A binder for this site on Streptomyces stage V sporulation protein S has to cope with a chemically mixed surface. A helical face carries charged and nonpolar side chains close together, next to a short loop and a strand with exposed backbone. Any polar group that gets covered needs a partner to replace the water it loses. All structures and binding effects below are computed estimates, and only experiments could confirm them.

Target: MGTDNGNEKVFRVGTNTPTKELGSAIAHAIYDGKDVVIRAVGHGAIGQAGKGIAVAEGHAAKQAVRLKTNFGFFTTTMPDKKEVSGLLMRVGRD

Starting antibody Fv: VH: QVQLQQSGPELVKPGASVKISCKASGYTFTSSVMNWVKQRPGQGLEWIGRIIPDDGDTNYSEKFKGKATLTADKSSSTAYMHLSSLTSVDSAVYFCARLYLGEETDFYIDYWGQGTSVTVSS VL: DILLTQSPAILSVSPGERVSLSCRASQSIEDSLHWYQQRTNGSPRPLIKYASTLLSGIPSRFSGSGSGTDFTLNINSVESEDIADYFCQQYSGSVYTFGAGTKLELK

The two are predicted to dock like this:
């Protein structure tokens, strides 16, 4: 179910996600008044998410906007695997 | 309704420079990424580089460093590519192409300009 | 850089035939592989994003599969309007790469 509650923008980040493009996308979602949710599984994807958020912070600073990120866990179930745990990062205005 | 309108054909001599424009409409110019792509006659597509218009950040293919320079003018929603020191291998059609920055990290090139033909004649 | 190798370079087919076009990456790109169609004198248009997701407005005879290094574009019954060049493209890190393309033509 890919429903965004109408006010959320969700990014599923992978090991190969381009971080500067991700950061721009995050920042513009924040400018549009959206709540940003980032999901990443594994250390490579989590690293890309962190870099993307850092890039977004740089963009937001130019607009005199500060961001905050709240971390949580999420789980998802693969058909051929039991469960996979990852980080959920909620990015919003500070 | 997204449109990328490129400047017209260029016929230039070896050693000259050319500046190609790509005017964007139908979306917020600063919320996407603009790519530039080369296509020689009968050949495939070559990525030149991209610019993020919001902050002017650029990244280039190694092959095109020193050949291409990308800029963007936010006030006119126009991206530019400057090609220098032209030779016959630079004769090609050049496209601008928008990278869509969608939900679910849905990043792909969704709209292309009509292309600008550059011919370098000796 | 990641290289994308497309095969065959040229594919001649009769209308109604099933075709498969290959794109192989020099290292894993997960599912970050996109397919484009370019008709003669036209600009490329996207067909499939992320290996297998068919874009809106693209006929259902097109499908894509693969992950990692080996990717396939399928057309299950070729029509005359499908005569075009087909390119795969990837974006990993900060670098975009296109394959050299497959030219699809009618016999």
């Amino acid at each position: 179910m890919g429903t965004d509650n109408g006010n959320e923008k969700v990014f599923r980040v992978g090991t190969n996600t381009p971080t500067k493009e991700l950061g721009s996308a995050i920042a513009h979602a924040i400018y549009d008044g959206k709540d940003v949710v980032i999901r990443a599984v594994g250390h490579g994807a989590i690293g890309q998410a962190g870099k993307g958020i850092a890039v977004a912070e740089g963009h937001a600073a130019k607009q005199a906007v500060r961001l905050k990120t709240n971390f949580g866990f999420f789980t998802t179930t693969m058909p051929d695997k039991k469960e996979v745990s990852g980080l959920l990062m909620r990015v919003g205005r500070d | 309704q997204v449109q990328l309108q490129q400047s017209g054909p260029e016929l230039v001599k070896p050693g000259a420079s050319v500046k190609i424009s790509c005017k964007a409409s139908g979306y917020t110019f600063t919320s996407s990424v603009m790519n530039w792509v080369k296509q020689r006659p009968g050949q495939g597509l070559e990525w030149i580089g991209r610019i993020i218009p919001d902050d002017g950040d650029t990244n280039y293919s190694e092959k095109f460093k020193g050949k291409a320079t990308l800029t963007a003018d936010k006030s006119s929603s126009t991206a530019y590519m400057h090609l220098s020191s032209l030779t016959s291998v630079d004769s090609a059609v050049y496209f601008c192409a928008r990278l869509y920055l969608g939900e679910e990290t849905d990043f792909y090139i969704d709209y292309w300009g009509q292309g600008t033909s550059v011919t370098v004649s000796s | 850089d990641i290289l994308l190798t497309q095969s065959p370079a040229i594919l001649s087919v009769s209308p109604g035939e099933r075709v498969s076009l290959s794109c192989r990456a020099s290292q894993s790109i997960e599912d970050s592989l996109h397919w484009y169609q370019q008709r003669t004198n036209g600009s490329p248009r996207p067909l499939i994003k992320y290996a297998s997701t068919l874009l809106s407005g693209i006929p259902s005879r097109f499908s894509g599969s693969g992950s990692g290094t080996d990717f396939t574009l399928n057309i299950n019954s070729v029509e005359s309007e499908d005569i075009a060049d087909y390119f795969c493209q990837q974006y990993s890190g900060s670098v975009y790469t296109f394959g050299a393309g497959t030219k699809l033509e009618l016999k």

Binder residues are marked HC (heavy chain) or LC (light chain) and numbered sequentially along each chain, without an antibody numbering scheme. Unmarked residues belong to the target. Each candidate was built on the working design, the best one up to that point, and compared with it.

## Candidate 1: around Glu21 and His28

HC p.Ser31Asp/p.Arg50Phe came with LC p.Tyr91Thr. HC Ser31 had rested against target His28, HC Arg50 had formed a salt bridge with Glu21, and LC Tyr91 had covered Pro18 and hydrogen-bonded to Glu21. Against the target, this variant showed a large predicted loss in affinity, and no reliable pose emerged. Stripping polar partners from Glu21 was a plausible cause, though no mutation was isolated.

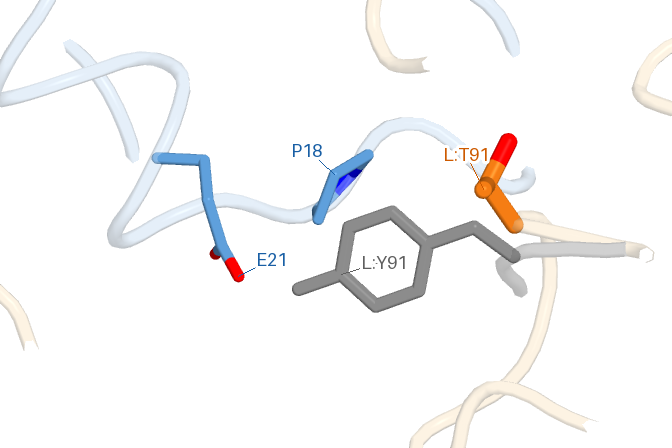
LC p.Tyr91Thr near target Pro18 and Glu21, overlaid on the earlier pose, with the old side chain gray, the new one orange and target residues blue. Only one of the repeated predictions is pictured each time, with dashes for its possible hydrogen bonds; the text goes by what most predictions agree on, which may be fewer bonds.

## Candidate 2: LC position 92

LC p.Ser92Arg replaced a small CDR-L3 residue lying against target Asn16. Relative to the working design, it was predicted to be very detrimental to binding. The complex could not be placed with confidence, so there were no contacts to explain why.

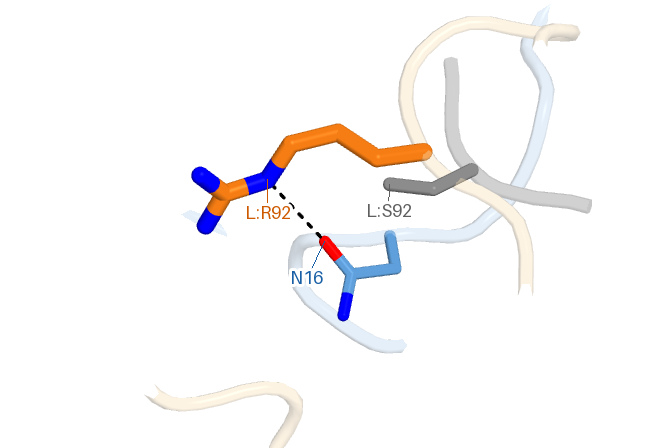
LC p.Ser92Arg beside target Asn16.

## Candidate 3: HC position 106

HC p.Asp106Asn neutralized a CDR-H3 residue with no persistent target contact. With this mutation, recognition was predicted to improve, and it entered the working design. The asparagine made no lasting contact either, but HC Arg50 and HC Ile52 settled against Glu21, and HC Glu103 no longer sat near the like-charged Asp4. The benefit seemed indirect, perhaps from reducing the charge of an acidic loop.

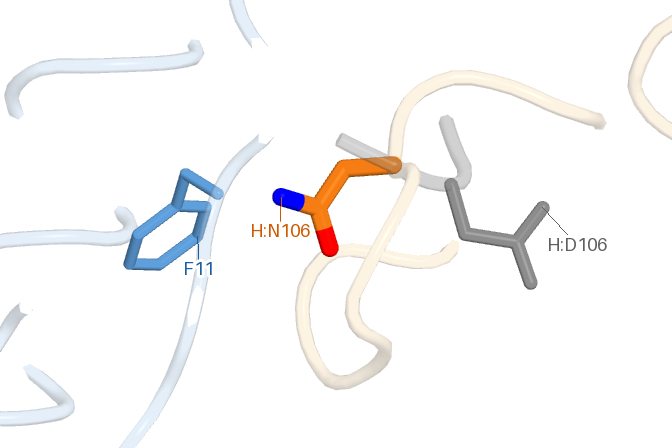
HC p.Asp106Asn with target Phe11.

## Candidate 4: CDR-H2 and CDR-H3

In HC p.Asp54Thr/p.Glu104Leu/p.Thr105Lys, the aspartate had hydrogen-bonded to target His28, the glutamate had paired with Arg12, and the threonine had leaned on Arg12. The set was predicted to improve binding and was kept. HC Thr54 bonded to Ser24, and HC Lys105 still lay against Arg12. HC Leu104 covered Val10 and made backbone hydrogen bonds with Val10 and Arg12. Better pairing with the target strand may have helped, but the credit could not be divided.

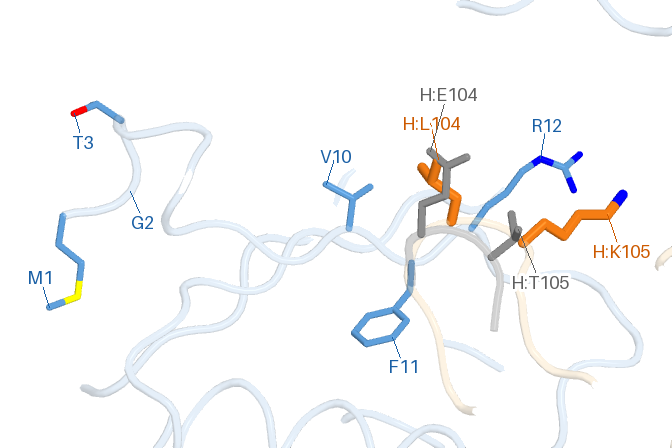
HC p.Glu104Leu/p.Thr105Lys with target residues including Val10, Phe11 and Arg12.

## Candidate 5: the helix face and CDR-L1

HC p.Ser31Ala/p.Leu101Asp came with LC p.Ser28Arg. HC Ser31 had touched target His28, HC Leu101 had lain across Glu21 and Ala25, and LC Ser28 had grazed Asn16. With these applied, predicted binding went down sharply. HC Ala31 and LC Arg28 kept much the same contacts, while HC Asp101 left the helix and only brushed Lys9. I suspected the aspartate most, since a carboxylate is a poor neighbor for an alanine and a glutamate, but it was not tried alone.

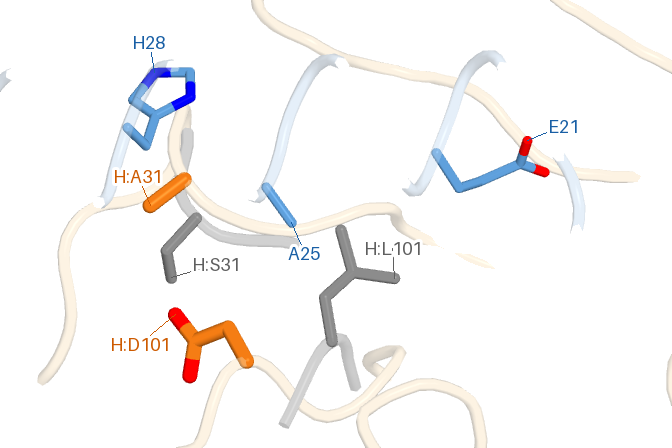
HC p.Leu101Asp/p.Ser31Ala with target Glu21, Ala25 and His28.

## Candidate 6: a base at LC position 96

LC p.Tyr96Arg replaced a tyrosine hydrogen-bonded to target Glu21. For this binder, the modelled association was disfavored relative to the working design. The arginine did form a salt bridge with Glu21, but HC Leu101 came off that residue and HC Glu103 lost its bond to the Val10 backbone. The new ion pair apparently did not pay for the disturbance around it.

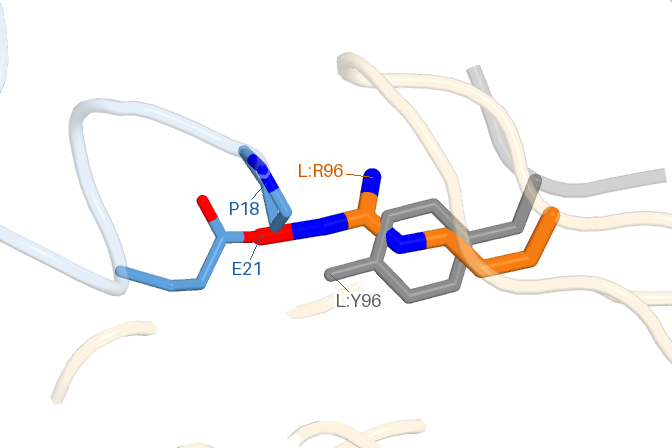
LC p.Tyr96Arg with target Pro18 and Glu21.

## Candidate 7: HC position 103

HC p.Glu103Asp shortened a residue that had rested on target Lys9 and bonded to the Val10 backbone. The variant gave a predicted loss in affinity. The aspartate stayed on Lys9 but lost the bond and sat near Asp4, while HC Leu104 lost its backbone link to Arg12. In this background, shorter reach seemed to loosen the strand pairing.

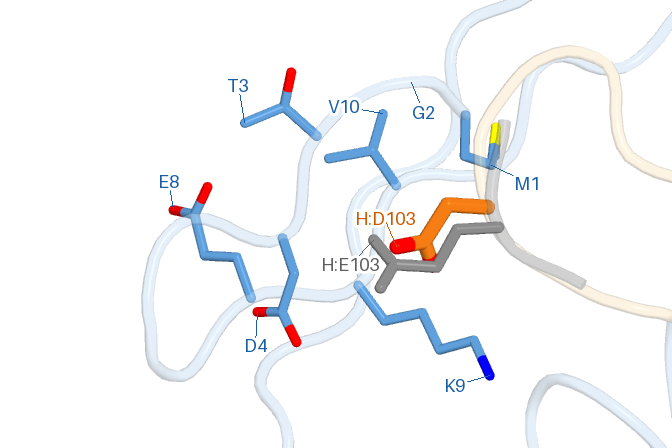
HC p.Glu103Asp with target residues including Asp4, Lys9 and Val10.

## Candidate 8: an acid at LC position 96

LC p.Tyr96Glu removed the tyrosine's hydrogen bond to target Glu21. It was computed to be detrimental to binding compared with the working design. The glutamate found no stable partner, and the bond from LC Ser92 to Asn16 disappeared, although LC Tyr91 regained one to Glu21. An acid would be expected to shy away from Glu21, and neither charge had matched tyrosine as a single mutation.

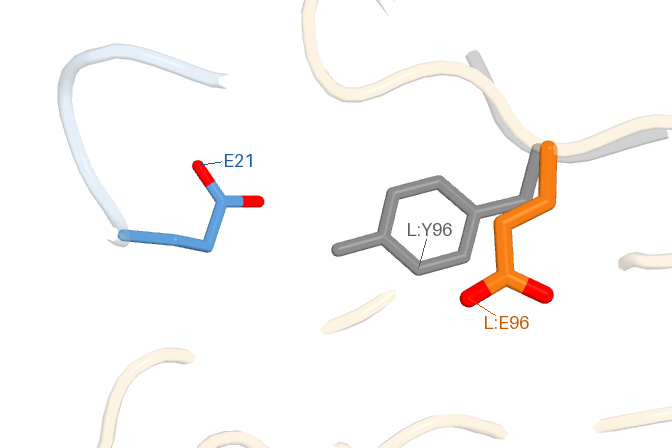
LC p.Tyr96Glu near target Glu21.

## Candidate 9: HC position 101

HC p.Leu101Pro altered the leucine spanning target Glu21 and Ala25. Recognition was expected to deteriorate. Proline retained only Ala25, and HC Glu103 and HC Leu104 lost bonds to the strand backbone. Like aspartate earlier, it lacked leucine's nonpolar reach, and its rigid ring may also have reshaped the loop.

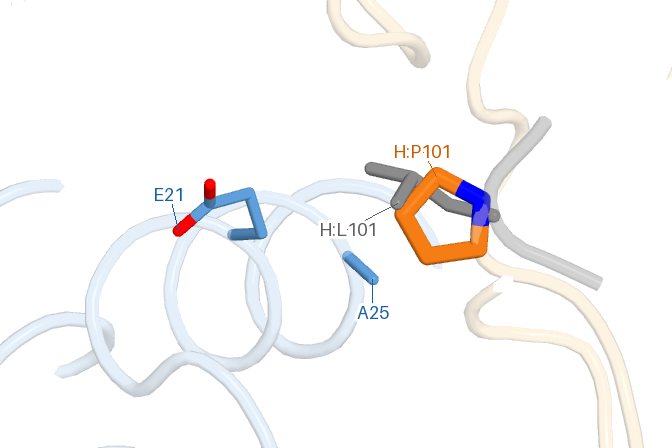
HC p.Leu101Pro with target Glu21 and Ala25.

## Candidate 10: across the heavy-chain loops

In HC p.Thr30Leu/p.Asp55Gln/p.Gly102Pro, the threonine had skimmed target Ser24 and His28, the aspartate had rested on His59, and the glycine had grazed Phe11. The set severely impaired modelled binding, and it yielded no trustworthy pose. Proline may have forbidden a backbone shape that glycine allowed, but any of the mutations could have been responsible.

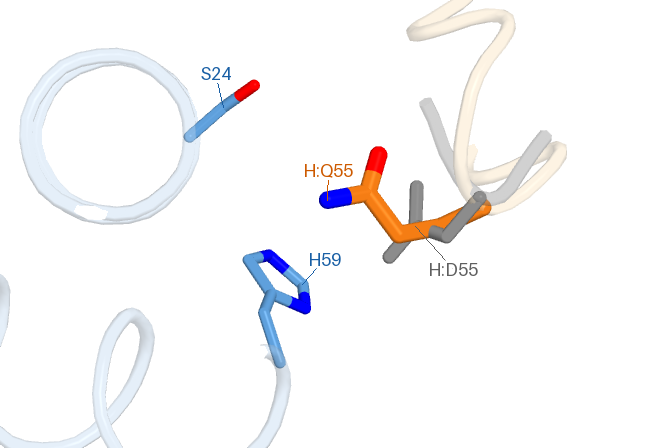
HC p.Asp55Gln with target Ser24 and His59.

## Candidate 11: CDR-H1 and the light chain

HC p.Thr30Ile came with LC p.Leu55Glu/p.Tyr96Arg. HC Thr30 had been only loosely near target Ser24 and His28, LC Leu55 had made no steady contact, and LC Tyr96 had bonded to Glu21. With these applied, computed binding went up, and all three were carried forward.

HC Ile30 lay against His28 and bonded to it through its backbone, while neither new LC residue held on to the target. Elsewhere, LC Asp31 and LC Tyr50 engaged Arg12, and HC Leu101 traded its Glu21 contact for a backbone bond to Lys9. Since LC p.Tyr96Arg alone had been unfavorable, its companions may have offset it or changed its surroundings.

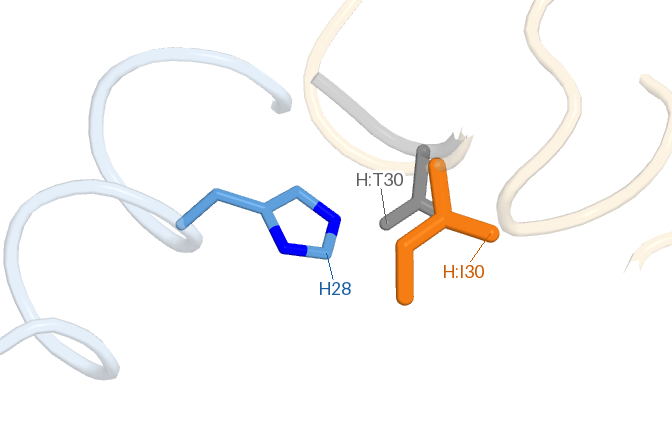
HC p.Thr30Ile beside target His28.

## Candidate 12: HC position 103 in a new background

HC p.Glu103Asp returned, with the glutamate now only skirting target Glu8, Lys9 and Val10. The predicted association was about on par with the working design, which stayed unchanged. The aspartate bonded to the Val10 backbone. Shortening presumably cost little because the glutamate had been doing less here than in candidate 7.

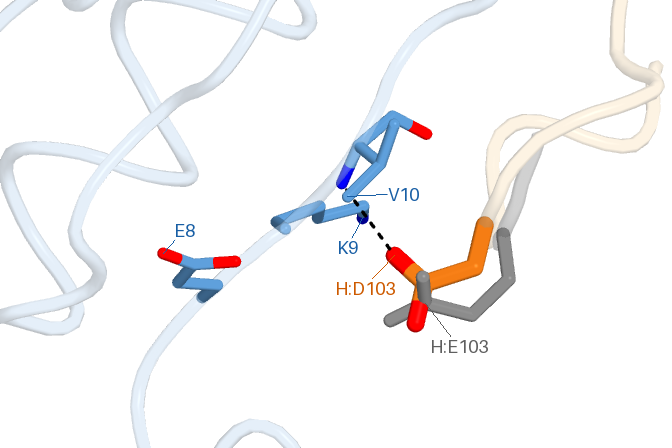
HC p.Glu103Asp with target Glu8, Lys9 and Val10.

## Candidate 13: LC position 92 in a new background

LC p.Ser92Arg again replaced the serine resting on target Asn16. This variant showed a predicted gain in affinity and became the working design. The arginine lay along Asn16 and hydrogen-bonded to it, and LC Ser94 took over from LC Tyr91 in bonding to Glu21. Given candidate 2, the intervening mutations had probably created a setting that could accommodate the long side chain.

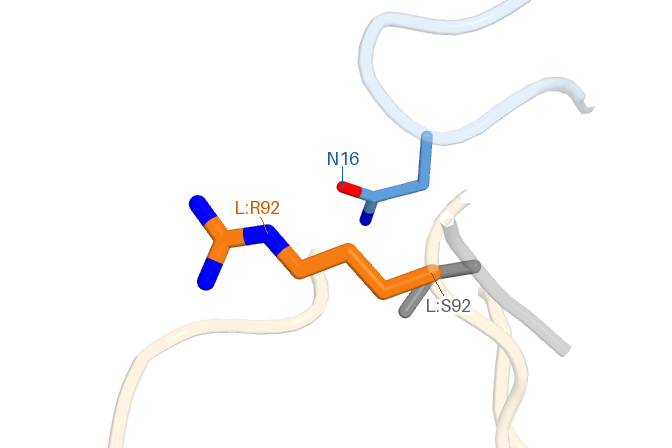
LC p.Ser92Arg with target Asn16.

## Candidate 14: LC position 91

LC p.Tyr91Lys replaced the ring covering target Asn16 and Pro18. It was expected to be strongly detrimental to binding relative to the working design. Lysine hardly reached Pro18, and HC Phe107 lost contact with Thr17. A flat aromatic face suits proline, and neither this lysine nor the threonine in candidate 1 could offer one.

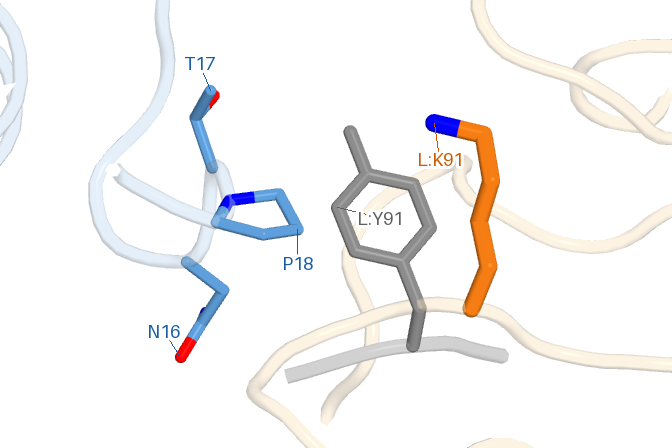
LC p.Tyr91Lys with target Asn16, Thr17 and Pro18.

## Candidate 15: CDR-H3 and CDR-L1

HC p.Asn106Tyr/p.Phe107Leu came with LC p.Asp31Glu. HC Asn106 had grazed target Val10 and Phe11, HC Phe107 had nestled among Thr17, Pro18, Glu21 and Leu22, and LC Asp31 had paired with Arg12. Recognition was predicted to deteriorate markedly. HC Tyr106 found no partner, HC Leu107 kept only Pro18, and LC Glu31 lost the salt bridge. Several bonds to the strand also vanished, so the damage may have had several sources.

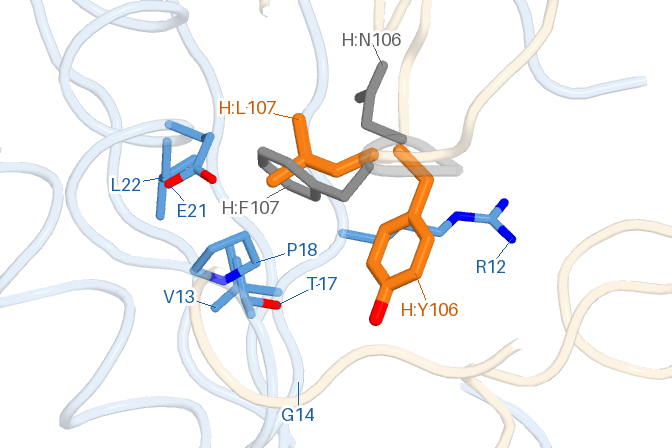
HC p.Phe107Leu/p.Asn106Tyr with target residues including Thr17, Pro18, Glu21 and Leu22.

## Candidate 16: HC position 104

HC p.Leu104Glu reverted the leucine that had covered target Val10 and paired with the Val10 and Arg12 backbone. It made little difference to predicted binding, and leucine was retained. Glutamate kept those backbone bonds and swapped the Val10 packing for a salt bridge with Arg39. This suggested that the backbone mattered more here than the side chain.

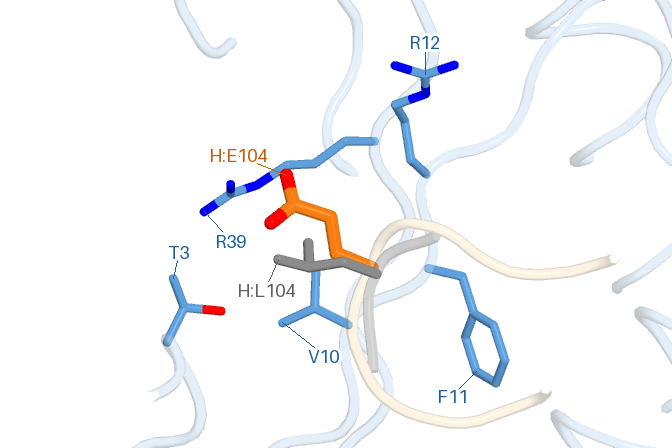
HC p.Leu104Glu with target residues including Val10, Arg12 and Arg39.

## Candidate 17: HC position 107

HC p.Phe107His changed the ring seated among target Thr17, Pro18, Glu21 and Leu22. With it applied, predicted binding fell steeply. Histidine held only Pro18, as leucine had, and HC Arg50 and HC Leu99 stopped packing against Glu21. The spot appeared to need a ring both large and nonpolar.

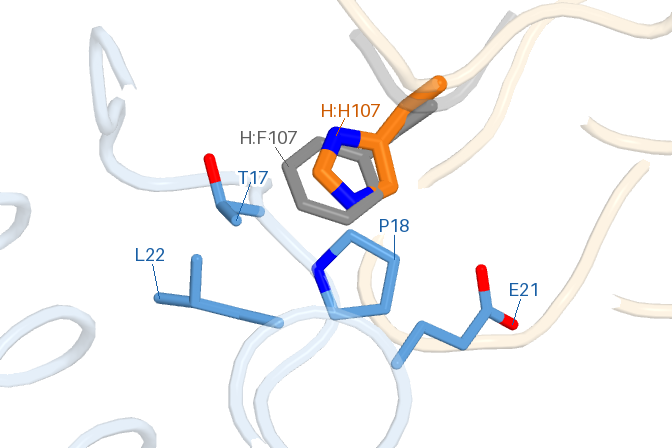
HC p.Phe107His with target Thr17, Pro18, Glu21 and Leu22.

## What the predictions favored

Candidate 13 was the best overall, with a confidently modelled interface and much better predicted binding than the start. It carried HC p.Thr30Ile/p.Asp54Thr/p.Glu104Leu/p.Thr105Lys/p.Asp106Asn and LC p.Leu55Glu/p.Ser92Arg/p.Tyr96Arg.

Final design: VH: QVQLQQSGPELVKPGASVKISCKASGYTFISSVMNWVKQRPGQGLEWIGRIIPTDGDTNYSEKFKGKATLTADKSSSTAYMHLSSLTSVDSAVYFCARLYLGELKNFYIDYWGQGTSVTVSS VL: DILLTQSPAILSVSPGERVSLSCRASQSIEDSLHWYQQRTNGSPRPLIKYASTLESGIPSRFSGSGSGTDFTLNINSVESEDIADYFCQQYRGSVRTFGAGTKLELK

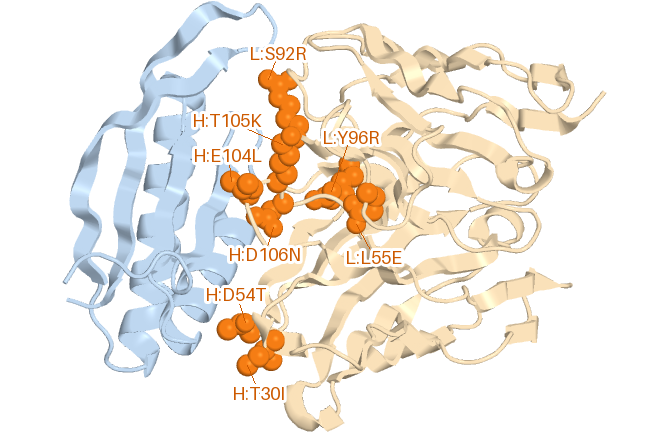
The whole final complex, with the target pale blue, the binder pale orange and side chains differing from the start as orange spheres.

The predictions favored large aromatic rings around target Pro18, supplied by HC Phe107 and LC Tyr91, and a leucine at HC 101 against Ala25. Helix charges were met by HC Arg50 at Glu21 and HC Asp57 at Lys20, while HC Ile30 covered His28. Along the strand, the models favored backbone pairing with Val10 and Arg12, with either leucine or glutamate at HC 104, and LC Asp31 countered the charge of Arg12. Neutral asparagine was preferred over aspartate at HC 106.

The things to avoid were smaller or more polar replacements for those rings, loss of the leucine at HC 101, and probably proline at HC 101 or 102. A new salt bridge did not guarantee a predicted gain. Arginine at LC 92 helped at Asn16 only in the later background, so such mutations needed judging in the design that would carry them.